The target is an HTH marR-type domain-containing protein from unclassified Candidatus Micrarchaeota: MDNLRPLLKLKACRSILALKDVTQEWYISKLAGQSEATYVFTTCLVRKLQNLGLVECKPKGRAKIVKLTEKGMSLANSLEDMVKLTKLSANP

The starting binder is a 115-residue nanobody: QVQLQESGGGLVQPGGSLRLSCAASGSIFDYILVGWYRQPPGKQREWVATISVLGRTDYADSVKGRFAISRDNAKNTVYLQMNDLKPEDTAVYYCNALMLLEESWGQGTQVTVSS

Residues are numbered sequentially along each chain, not by an antibody scheme. Every structure and binding effect here is inferred by computation, not observed in an experiment.

The site is largely helical, with both hydrophobic and polar side chains. The binder's I32 and L33 in CDR1 and L98 in CDR3 gather around target L75, while binder L100 reaches the area around target A12. From CDR2, L54 lies against target M82 and its neighbours, and T50 hydrogen-bonds to target S74. Salt bridges join binder R56 to target D81 and binder E103 to target K71. Each candidate is made from the best design so far, called the parent, and compared with it.

We begin by changing the binder with L54T, at a CDR2 leucine that touches target D81, M82 and L85. What follows for predicted binding is no net effect, so the parent stays. Threonine reaches only target L85, while binder Y37 gains a hydrogen bond to target K71. That bond may offset the lost packing.

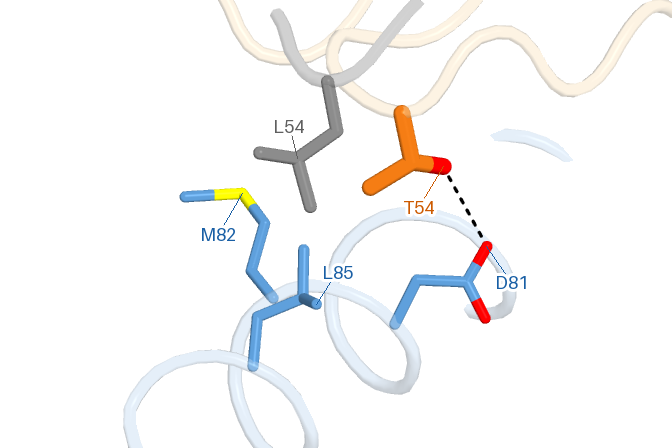
L54T beside target D81, M82 and L85, with the old side chain gray, the new one orange and target residues blue. Each close-up shows one of several predicted models, with close polar atoms joined by dashes; the text follows the consensus of the predictions, so the two can differ.

Let's talk about S52Q with D58Y, both in CDR2, where the serine grazes target S78 and the aspartate grazes target S74. The pair is predicted to hurt binding badly. The binder can no longer be placed reliably on the target. Both side chains grow, so crowding is plausible, but neither can be singled out.

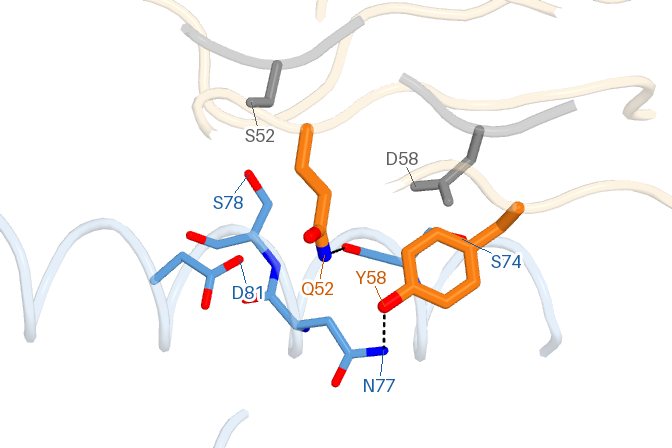
S52Q and D58Y with target S74, N77, S78 and D81.

T57I replaces a CDR2 threonine that has no lasting contact with the target. Carrying it, the modelled complex appears more stable than the parent, and this candidate becomes the new parent. Isoleucine makes no lasting contact either, so the contacts do not explain the gain.

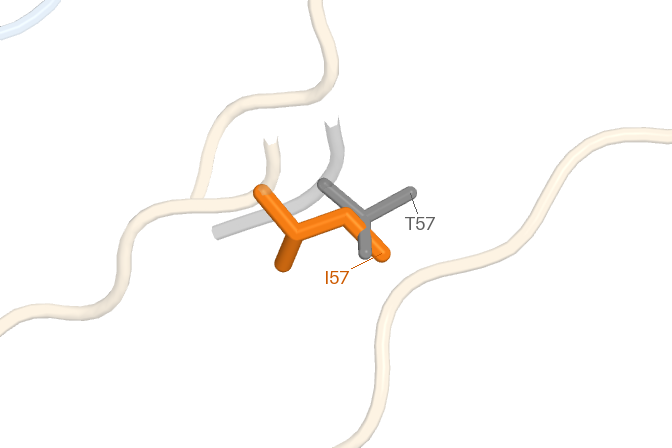
T57I, with no target residue near enough to draw.

S52P puts proline in place of the CDR2 serine that brushes target S78. Per the model, binding moves downward from the parent. Proline brushes the same residue, but binder L54 loses its contact with target D81. Proline restricts the backbone and may shift the loop unfavorably.

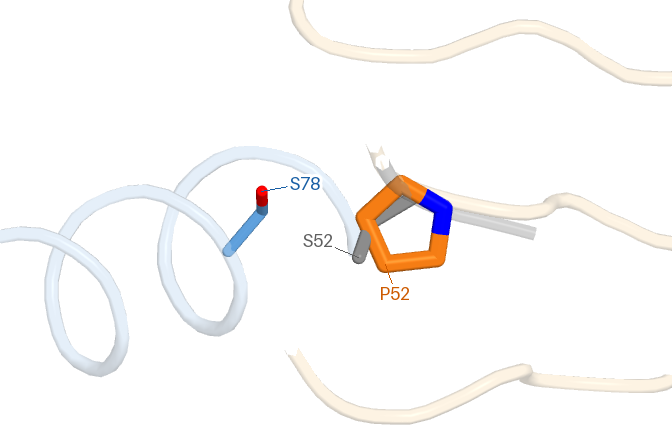
S52P beside target S78.

Next is L101R, at a CDR3 leucine resting against target L8, A12 and K48. The prediction is a large regression from the parent. No dependable arrangement of the complex emerges. A likely reason is that arginine gives up hydrophobic packing and brings a positive charge near target K48.

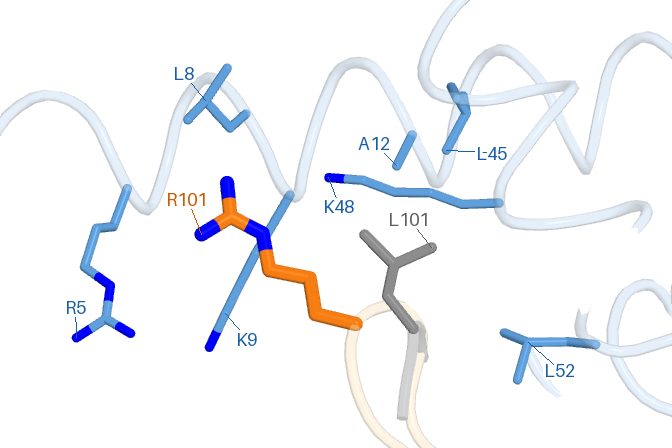
L101R among target R5, L8, K9, A12, L45, K48 and L52.

The binder is now changed by I32T in CDR1 and S52A in CDR2. The isoleucine leans on target L75, and the serine skims target S78. Predicted binding is severely impaired. Both replacements keep those contacts and binder V53 gains target M82, but binder L100 loses target A12 and binder L101 loses target L8. Together the changes may tilt the binder and loosen CDR3.

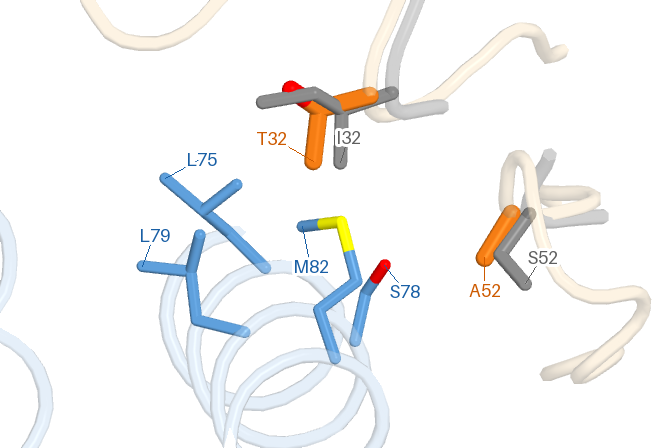
I32T and S52A with target L75, S78, L79 and M82.

Consider L33Y with D58T. The CDR1 leucine sits against target S74 and L75, and the CDR2 aspartate just reaches target S74. This pair is expected to hurt binding greatly. The model settles on no trustworthy placement. Tyrosine may be too bulky for the middle of the interface, though its effect cannot be separated from that of D58T.

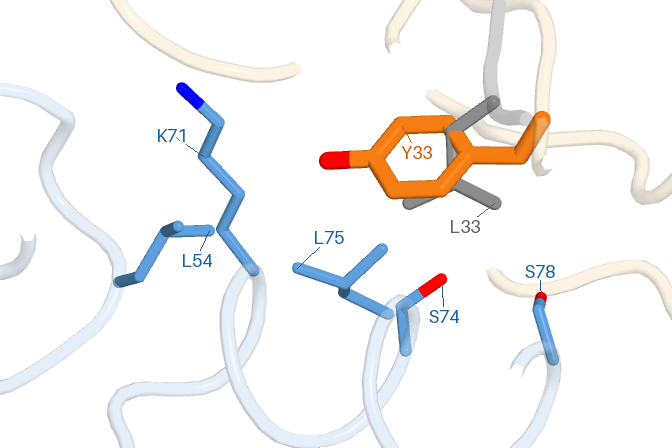
L33Y with target L54, K71, S74, L75 and S78.

L98W and L101W replace two CDR3 leucines, the first touching target L75 and the second target L8, A12 and K48. With both tryptophans, the computed complex appears far less stable than the parent. Its geometry is too uncertain to assign contacts. Tryptophan is also hydrophobic, but its broad, rigid rings may not fit at one or both positions.

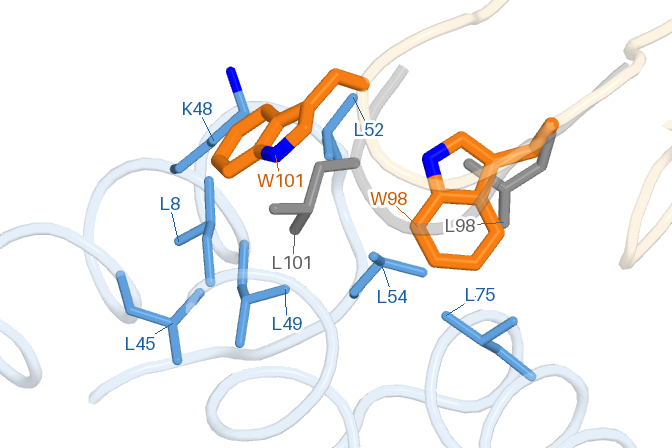
L98W and L101W, laid onto the earlier design's pose, with target L8, L45, K48, L49, L52, L54 and L75.

L54F brings an aromatic ring to the CDR2 position where leucine meets target D81, M82 and L85. Modelled binding moves sharply downward. Phenylalanine keeps target M82 and L85 but loses D81. Threonine also lost that contact without a net cost, so the ring's size or shape is the likelier problem.

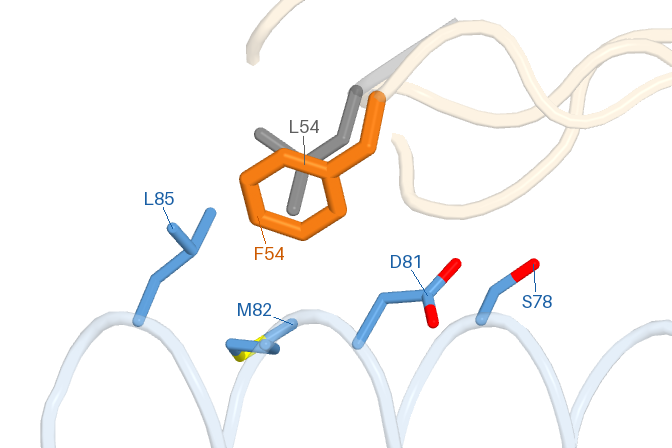
L54F with target S78, D81, M82 and L85.

The next entry is L33G, which removes the CDR1 side chain lying against target S74 and L75. It is a steep regression in predicted binding. The binder finds no well-defined position. Glycine probably leaves a gap beside target L75 and may make the backbone more mobile.

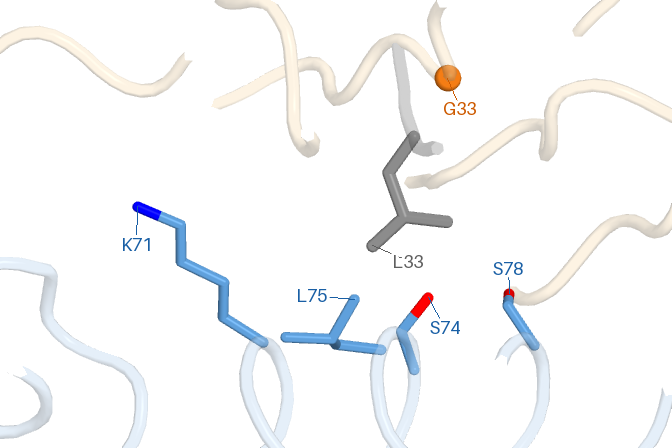
L33G, laid onto the earlier design's pose, with target K71, S74, L75 and S78.

L100R changes the CDR3 leucine that contacts target K9, A12 and L79 in the parent. What follows is a major impairment of computed binding. Arginine finds no steady partner, binder L101 loses target L8 and A12, and binder L33 loses target S74. New hydrogen bonds from binder Y37 to target K71 and binder D58 to target S74 apparently cannot compensate. The leucine probably anchors CDR3 in a way that a charged side chain cannot.

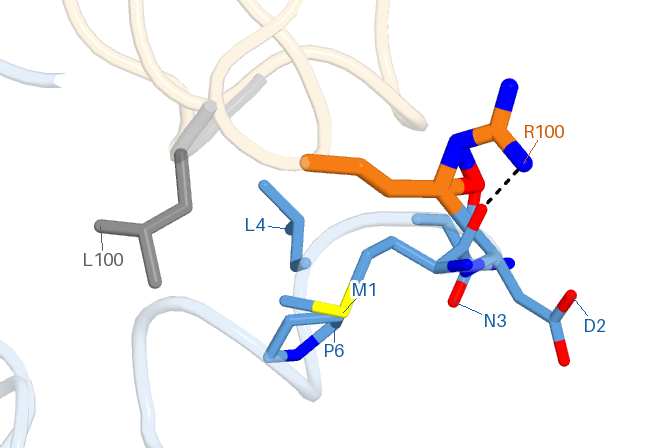
L100R, with the old binder laid onto the new pose, near target M1, D2, N3, L4 and P6.

Let's turn to I32P with L54Y. The CDR1 isoleucine contacts target L75, and the CDR2 leucine contacts target D81, M82 and L85. In the model, the combination does great harm to binding. Binder P32 trades its packing for a backbone hydrogen bond to target S78, against which binder S52 now also rests. Tyrosine keeps only target M82 and L85. This resembles L54F and suggests that the ring is again a poor fit, although proline may contribute.

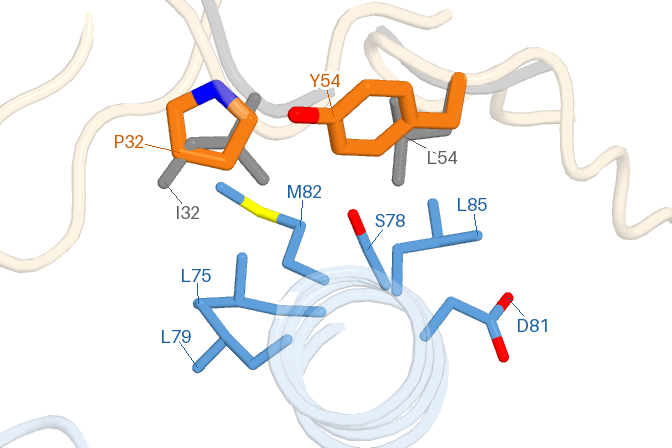
I32P and L54Y with target L75, S78, L79, D81, M82 and L85.

D58G and L101F alter the CDR2 aspartate that skims target S74 and the CDR3 leucine beside target L8, A12 and K48. Carrying both, the complex is predicted to be much less stable than the parent. No reliable binding geometry results. Every replacement of binder L101 so far has accompanied such a loss, which suggests that leucine's shape matters, but the glycine could share the blame.

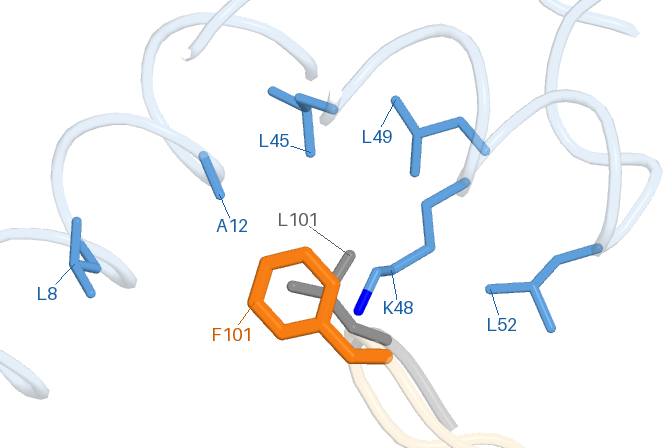
L101F with target L8, A12, L45, K48, L49 and L52.

S52R puts a long, charged side chain where the CDR2 serine lightly meets target S78. Per the model, binding falls far below the parent's. Arginine lies against target N77 and S78, the backbones of binder I32 and V53 hydrogen-bond to target S78, and V53 reaches target M82. However, binder T50 loses its hydrogen bond to target S74, binder L54 loses target M82, and binder R56 loses target N77. Making room for arginine seems to disrupt more valuable contacts than it creates.

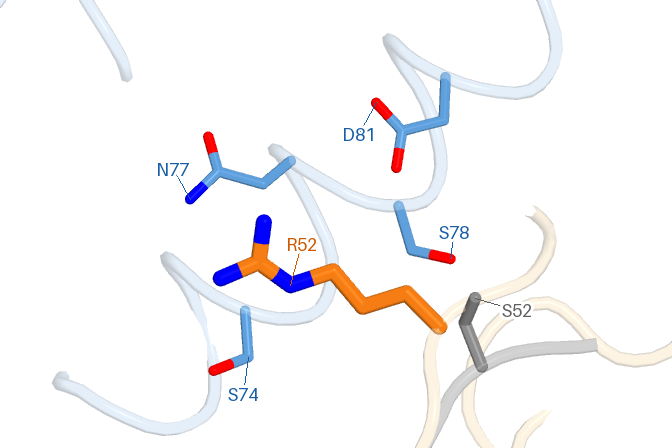
S52R with target S74, N77, S78 and D81.

Next comes S52T, adding a methyl group to the same serine at the edge of target S78. The computed result is a severe regression. The binder's placement becomes uncertain. Such a response to one methyl group suggests that there is very little room here, or that the loop cannot accommodate branching so near its backbone.

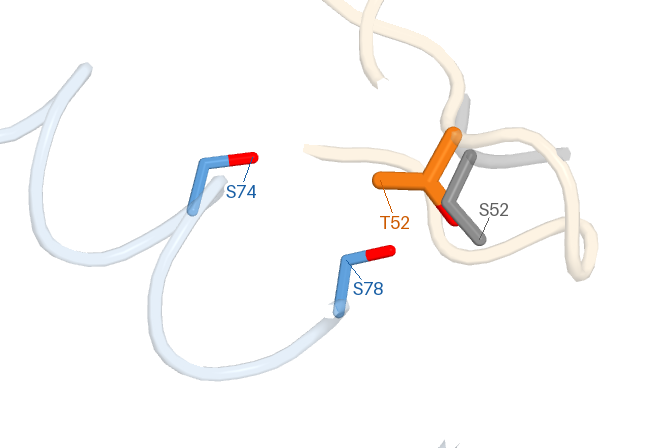
S52T beside target S74 and S78.

The binder is changed by L33V and S52G, shortening the CDR1 leucine on target S74 and L75 and the CDR2 serine that grazes target S78. What follows for predicted binding is enhancement, and this candidate becomes the parent. Valine keeps only target L75, and glycine still grazes target S78. Binder I32 gains target S78 and M82, while binder T50 exchanges its hydrogen bond to target S74 for packing. Smaller residues may let their neighbours settle closer, though neither change can be credited alone.

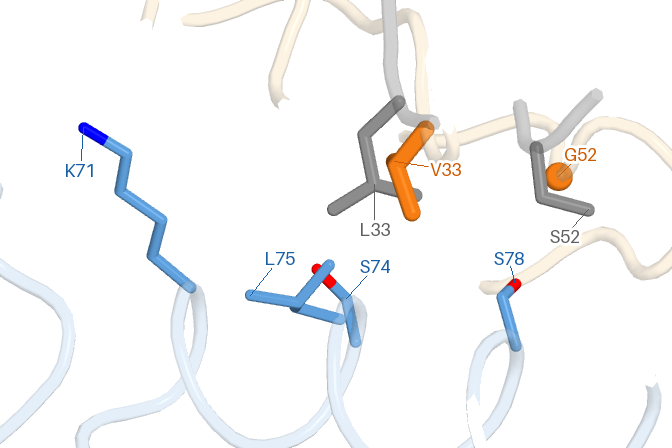
L33V and S52G with target K71, S74, L75 and S78.

Now take D58H, at a CDR2 aspartate that in this parent only brushes target N77. It is predicted to hurt binding. Histidine rests against target S74 and N77 and hydrogen-bonds to the latter. Meanwhile binder L98 loses target L54, and binder L101 swaps target L8 for L45. The local gain may come at the expense of CDR3's fit.

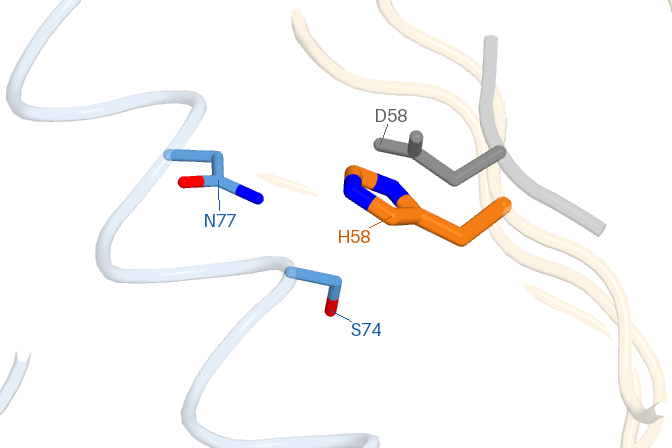
D58H beside target S74 and N77.

M99R replaces a CDR3 methionine in marginal contact with target L75. Carrying it, the modelled complex appears more stable than the parent, so the change is kept. Arginine's contact is just as marginal. Binder I32 gains target L79, while binder L100 loses target C13 and L79. A charged residue may suit a position outside the packed interface, but the contacts give no clear explanation.

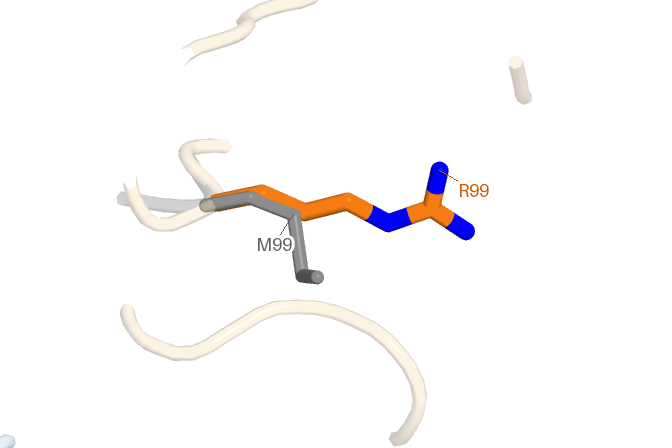
M99R, with no target residue close enough to show.

The best design overall carries L33V, S52G, T57I and M99R. It has a confidently modelled interface and is predicted to bind far better than the starting nanobody.

Its sequence is: QVQLQESGGGLVQPGGSLRLSCAASGSIFDYIVVGWYRQPPGKQREWVATIGVLGRIDYADSVKGRFAISRDNAKNTVYLQMNDLKPEDTAVYYCNALRLLEESWGQGTQVTVSS

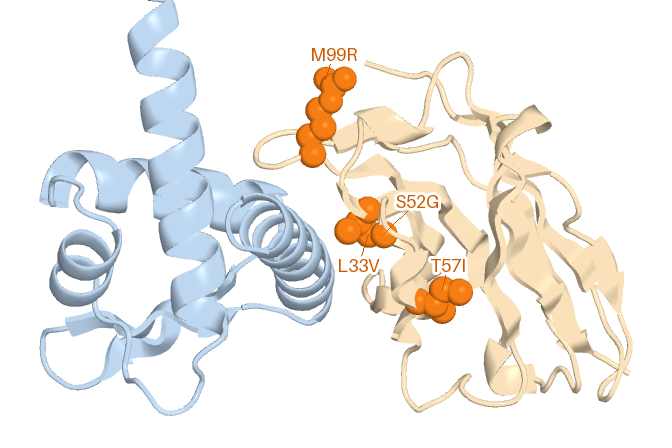
The whole final complex, with the target pale blue, the binder pale orange and the side chains that differ from the start as orange spheres.

For this target, the predictions favor a binder that meets the helices with aliphatic side chains. Binder I32, V33 and L98 surround target L75, and binder L54 covers target M82 and L85. Binder L100 and L101 hold the patch formed by target K9, A12, I16 and K48. Salt bridges from binder R56 to target D81 and binder E103 to target K71 persist in the best design, though no candidate tests them directly.

The predictions also favor keeping binder position 52 very small, with glycine there and valine at 33 as the best pairing tried. Isoleucine at binder position 57 and arginine at 99 both improve predicted binding despite little or no direct contact, so residues beside the interface deserve attention too.

They argue against arginine at binder positions 100 and 101, glycine at 33, an aromatic ring at 54, and proline, threonine or arginine at 52. Candidates with aromatic residues at 33, 58, 98 or 101 also fare poorly, although only D58H is tested alone. An added hydrogen bond is no guarantee of better predicted binding, particularly when it comes with a loss of hydrophobic packing.